A protein surface made of carboxylates, small polar side chains and a few nonpolar groups is comfortable in water, and a binder has to repay the cost of displacing that water. The site considered here, on a type 1 pili tip component from Gammaproteobacteria, poses this problem across helices, strands and loops. The binder is a nanobody of 115 residues.

Target sequence: MKISELVSQWQSSAGEPRTDQSYAVQLPIYDAAKIEALAEMFPGLTRERIITDLLACALDELASSFSYQPGEEVAGYDDLGDPMYADTGLTPRFQELTKGYANKLKSGD

Starting nanobody: QLQLVESGGGLVQAGGSMRLSCAASRNINQYELGWHRQAPGKQRELVAKIMGAYTIYADSVKGRFTISRDNTKNTVYLQMNSLKVEDTAVYYCAASHIYEGRRYWGQGTQVTVSS

All structures and outcomes here come from computation, and none from measurement. Residues are numbered sequentially along each chain, not by an antibody scheme. Each mutant is made from the best design so far and compared with it, beginning with the starting nanobody, which has no reliable predicted position on the target.

G52E, in the binder's CDR2 loop, is predicted to bind more loosely than the starting design. It puts a charged side chain where there was none and restricts the backbone. Neither design docks convincingly, so no contact can be blamed.

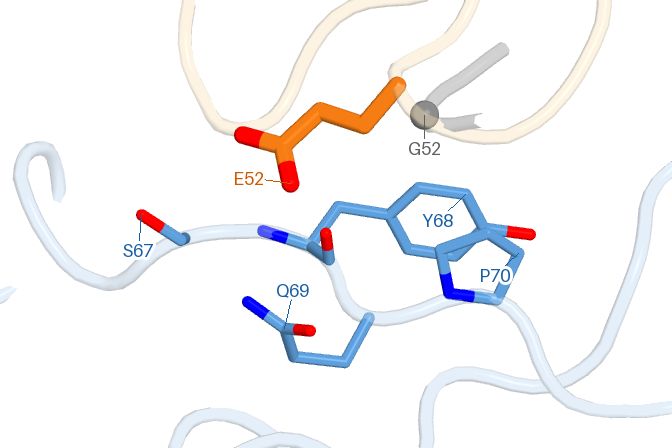
G52E near target S67, Y68, Q69 and P70, with the old residue in gray, the new one in orange and target residues in blue. Here and below, any dashes link polar atoms that lie close in one sampled model; the description keeps to bonds found in a majority of the models.

The modelled grip of the G52L mutant also loosens, again without a dependable pose. Leucine is uncharged, so the two results together suggest that the trouble is added bulk or the loss of glycine's flexibility.

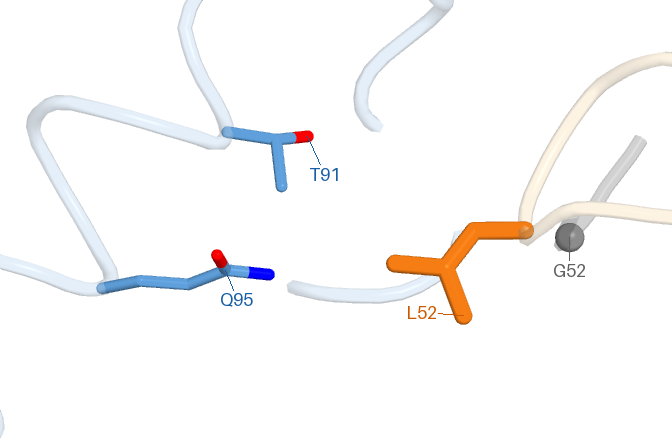
G52L with target T91 and Q95, the old binder laid onto the new pose.

Y99Q, in CDR3, is predicted to weaken binding. Glutamine can still form hydrogen bonds but lacks tyrosine's broad ring. That surface may matter, although the complex remains too uncertain to show it.

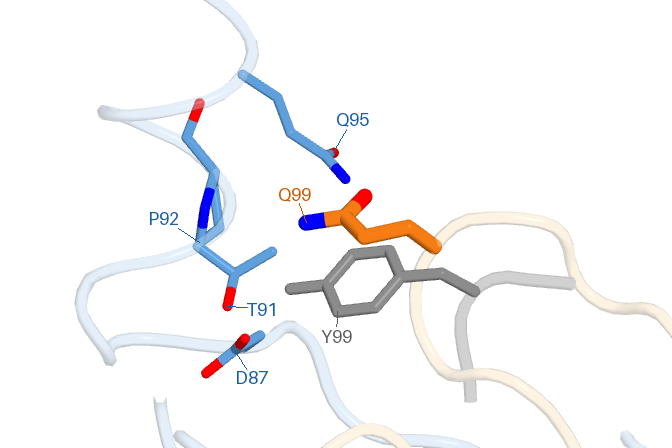
Y99Q near target D87, T91, P92 and Q95.

I98V, also in CDR3, is computed to bind more tightly than the starting design. The nanobody now takes a well-defined position, with V98 resting against target Y68. Valine keeps isoleucine's branched, nonpolar character with one carbon fewer, and may fit the space better. The mutation is carried forward.

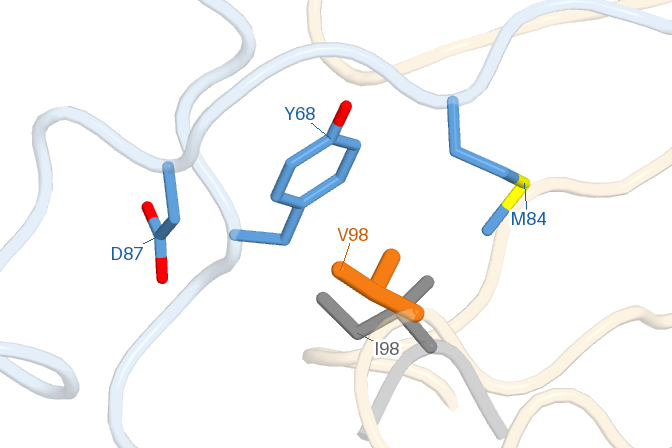
I98V near target Y68, M84 and D87.

With Y54R in CDR2, the predicted grip tightens greatly. Tyrosine simply lay against target P70. Arginine keeps that contact, hydrogen bonds to the backbone of target P70 and G71, and forms a salt bridge with target E72. Its long, positive side chain seems well suited to this loop, enough to outweigh the loss of binder E32's hydrogen bond and packing with target Y68. The best design so far becomes Y54R/I98V.

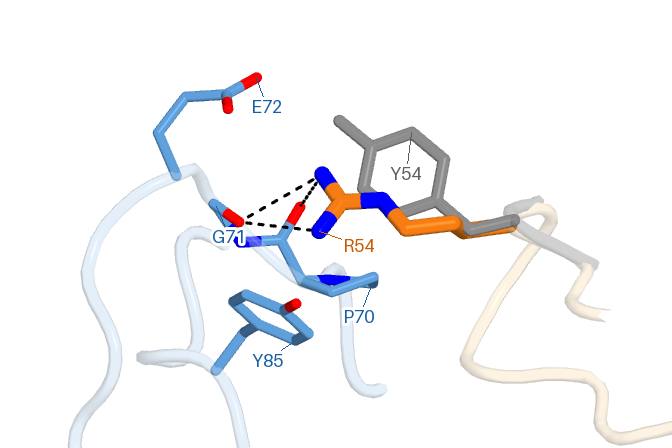
Y54R near target P70, G71, E72 and Y85.

H97F, in CDR3, weakens computed binding. Both rings only graze target M84, but contacts shift elsewhere. Binder Y99 gains a hydrogen bond to target T91, and binder G101 and R103 gain backbone hydrogen bonds with target D79, while R103 loses its salt bridge to D79. The lost ion pair may be worth more than the new bonds.

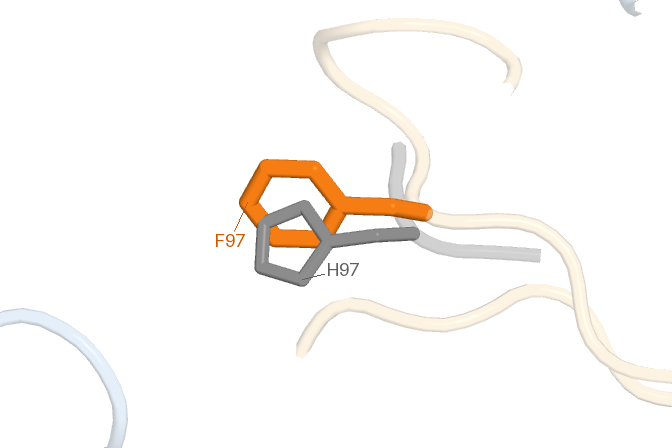
H97F, with no target residue close enough to be drawn.

R54H is expected to bind far more loosely than the best design so far, and the complex can no longer be placed reliably. Histidine is shorter than arginine and mostly neutral, so it probably cannot replace the interactions with target P70, G71 and E72. Neither ring tried here matches arginine.

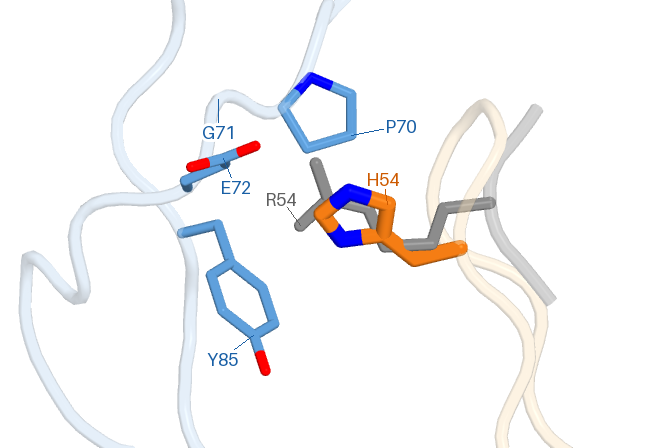
R54H near target P70, G71, E72 and Y85.

The modelled grip of the S96F mutant tightens. Serine at this CDR3 position made no lasting contact, whereas phenylalanine lies against target D78, D79 and M84, and binder R103 gains packing against D79. Even an acidic patch has carbon atoms to cover, and the nearby methionine is a good partner for an aromatic ring, which may account for the gain. The best design so far is now Y54R/S96F/I98V.

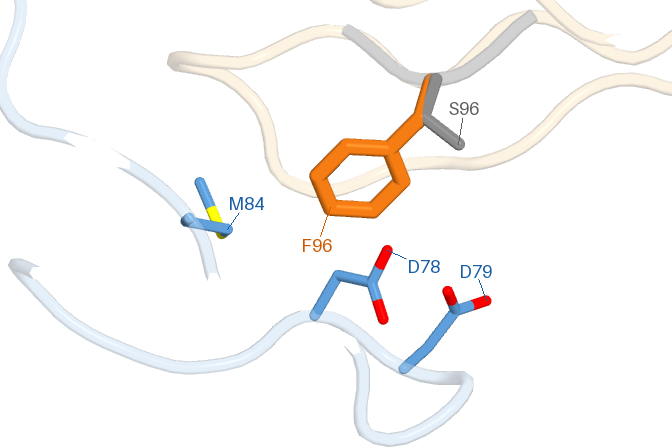
S96F near target D78, D79 and M84.

K49E, in CDR2, is predicted to weaken binding severely. Lysine formed a salt bridge with target D82, and with glutamate the nanobody has no dependable pose. Reversing the charge presumably turns attraction into repulsion.

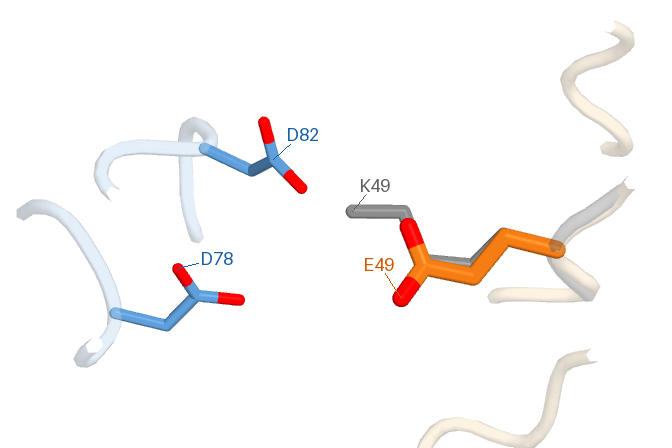
K49E near target D78 and D82, the mutant laid onto the earlier design's pose.

R103T, in CDR3, is predicted to be looser than the best design so far. Arginine formed salt bridges with target D78 and D79 and lay against D79 and L80. Threonine offers only hydrogen bonds to D79, one through the backbone. Other binder residues gain contacts (E32 with target Y68, K49 with D78 and W105 with L80), but these apparently do not replace a long cation that spans both aspartates.

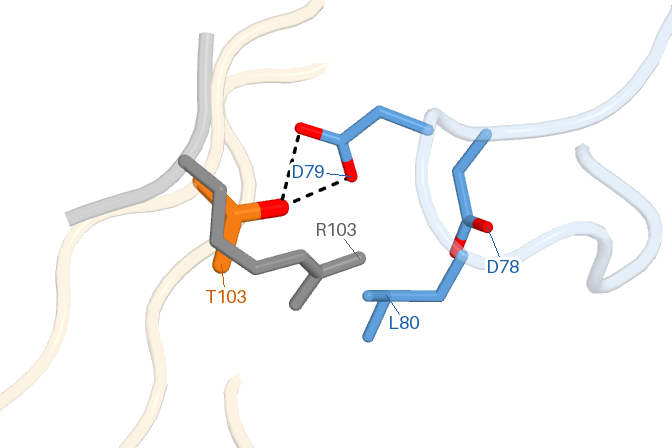
R103T near target D78, D79 and L80.

With E32Y in CDR1, the computed grip neither tightens nor loosens. Glutamate sat near the like charge of target D78. Tyrosine removes that pairing, packs against target Y68 and M84, and hydrogen bonds to Y68 and the backbone of Y85. These contacts look favorable and do not explain the unchanged outcome. The design keeps E32.

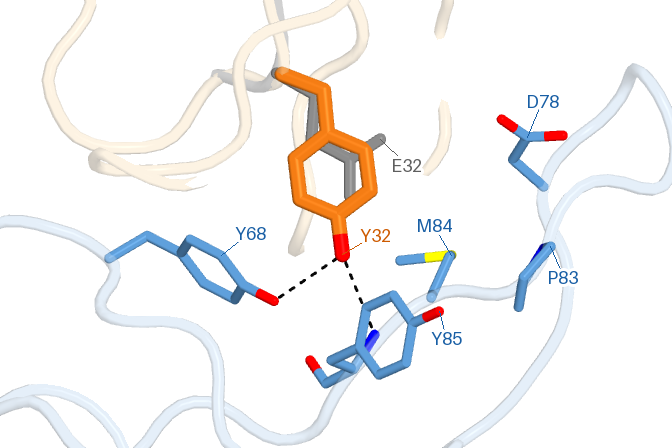
E32Y near target Y68, D78, P83, M84 and Y85.

N29M, also in CDR1, has no appreciable effect on predicted binding. Methionine gives up asparagine's hydrogen bond to the backbone of target S65, but keeps the packing against S65 and S67 and the main-chain hydrogen bond with target Y68. The lost bond seems dispensable, though with nothing gained N29 stays.

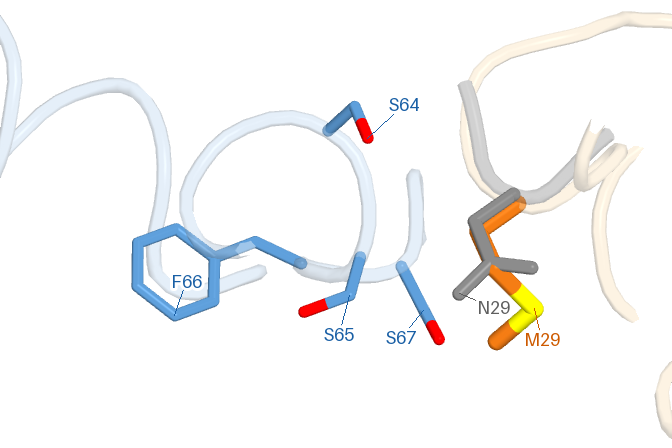
N29M near target S64, S65, F66 and S67.

R103K is expected to bind more loosely than the best design so far. Lysine keeps the salt bridge and packing with target D79, but no longer reaches D78 or L80. Binder K49 picks up a salt bridge with D78, while binder R54 loses its hydrogen bond to the backbone of target P70. Positive charge alone seems insufficient here, perhaps because arginine's broad guanidinium group engages two carboxylates more readily than lysine's amino group can.

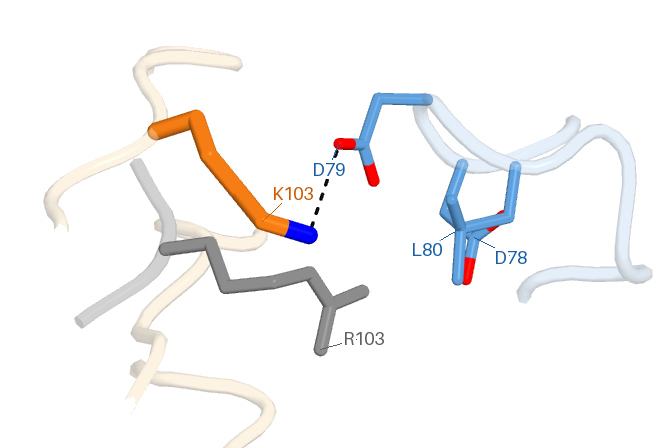
R103K near target D78, D79 and L80.

The modelled grip of the N29Y mutant is about the same as that of the best design so far, and the mutation is not adopted. Like methionine, tyrosine loses the hydrogen bond to target S65 and keeps the other contacts. When amide, thioether and aromatic side chains serve about equally, the position probably relies on its backbone and on undemanding packing.

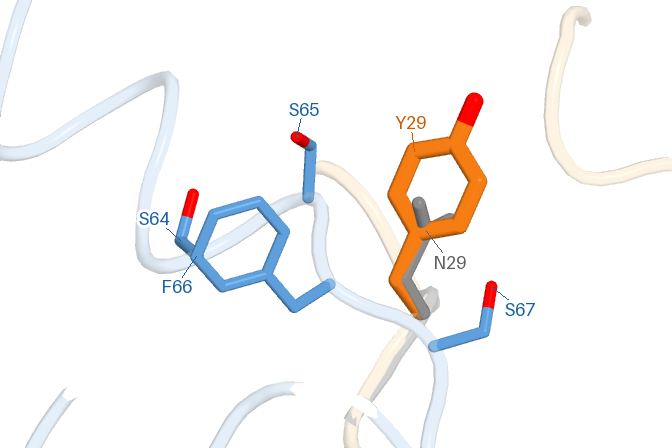
N29Y near target S64, S65, F66 and S67.

G52I weakens predicted binding. Glycine only brushed target Y68 and P70, whereas isoleucine rests against both, and binder M51 gains a contact with P70. The added contacts do not explain the loss. Glutamate and leucine also fare worse than glycine, which suggests that this part of CDR2 needs glycine's small size or backbone freedom.

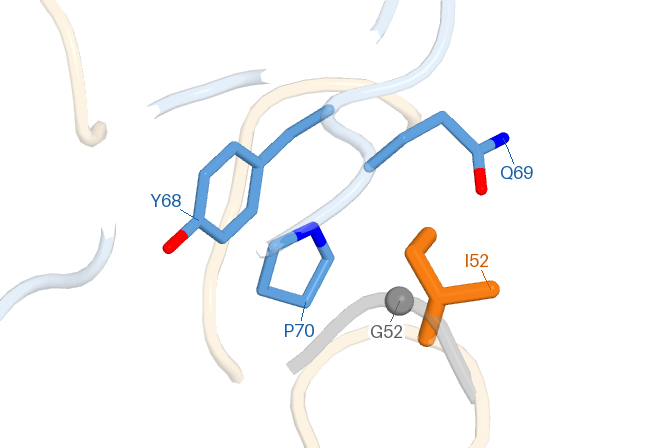
G52I near target Y68, Q69 and P70.

R103E is computed to bind far more loosely than the best design so far, and the nanobody loses its well-defined position. A carboxylate replaces the cation that paired with target D78 and D79, and probably repels both. This would explain why glutamate costs more than neutral threonine or positive lysine.

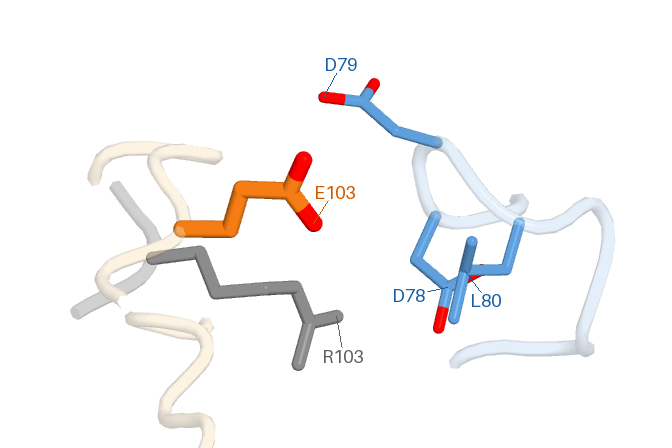
R103E near target D78, D79 and L80.

With Q30G in CDR1, the predicted grip loosens. Glutamine hydrogen bonded to target T91 and to the backbone of A63 and F66, and lay against S64. Glycine makes only glancing contact with target S64, F66 and Y68. Binder E32 gains packing against Y68, apparently too little to make up for the lost bonds.

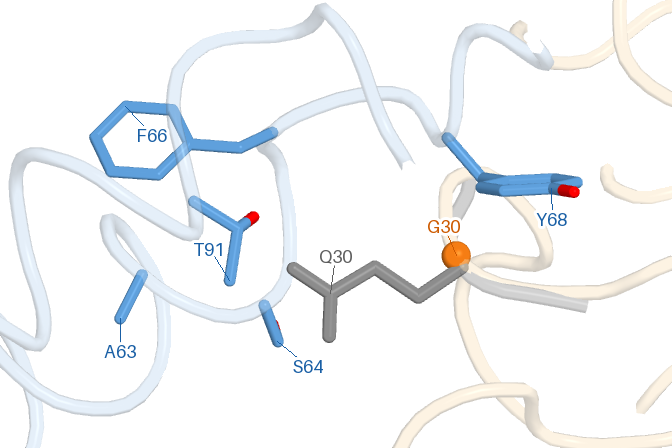
Q30G near target A63, S64, F66, Y68 and T91.

Q30S also weakens computed binding. Serine keeps the hydrogen bond to the backbone of target F66 but loses the contacts with A63, S64 and T91, while binder E32 again settles against target Y68. Together with the glycine result, this suggests that the position needs glutamine's reach as well as its polarity.

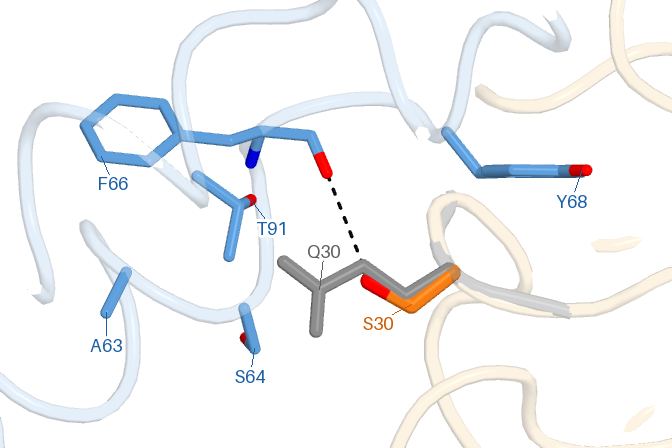
Q30S near target A63, S64, F66, Y68 and T91.

The best design overall is Y54R/S96F/I98V. Its interface is modelled with confidence, and it is predicted to bind far more tightly than the starting nanobody.

Final nanobody: QLQLVESGGGLVQAGGSMRLSCAASRNINQYELGWHRQAPGKQRELVAKIMGARTIYADSVKGRFTISRDNTKNTVYLQMNSLKVEDTAVYYCAAFHVYEGRRYWGQGTQVTVSS

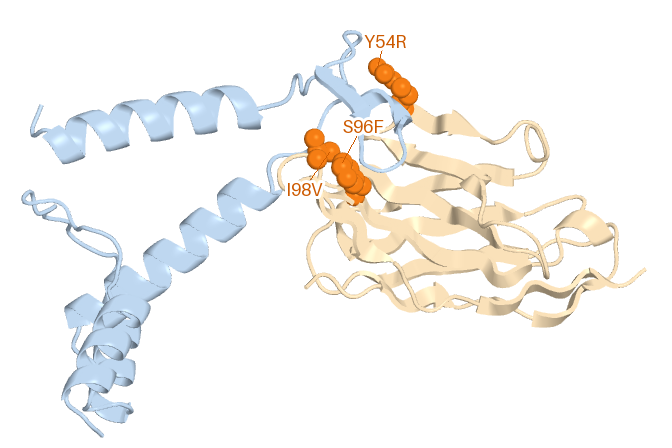
The whole final complex, with the target in pale blue, the binder in pale orange and the side chains changed by Y54R/S96F/I98V as orange spheres.

Against this target, the predictions favor well-placed positive charge. Binder K49 pairs with target D82, and binder R103 spans target D78 and D79, where lysine is a poorer substitute. Arginine is also preferred at binder position 54, where it rests on target P70 and hydrogen bonds to the backbone of P70 and G71. Its salt bridge with target E72 is not seen in the final complex, so reach and hydrogen bonding may matter as much as charge.

Around these residues, the models favor an aromatic ring at binder position 96 over target D78, D79 and M84, and a compact valine at position 98 against target Y68. Binder Y99 lies along target D87, T91 and Q95, and binder M51, which is not varied, covers target Y85. Binder position 30 does best with glutamine's long polar side chain and position 52 with glycine, while positions 29 and 32 tolerate the replacements tried.

The changes most worth avoiding, by these predictions, are an acidic residue at binder position 49 or 103 and histidine at 54. Added bulk at 52, a shortened side chain at 30, phenylalanine at 97 and glutamine at 99 are also disfavored. Extra contacts alone are no assurance of tighter predicted binding, as E32Y and G52I show.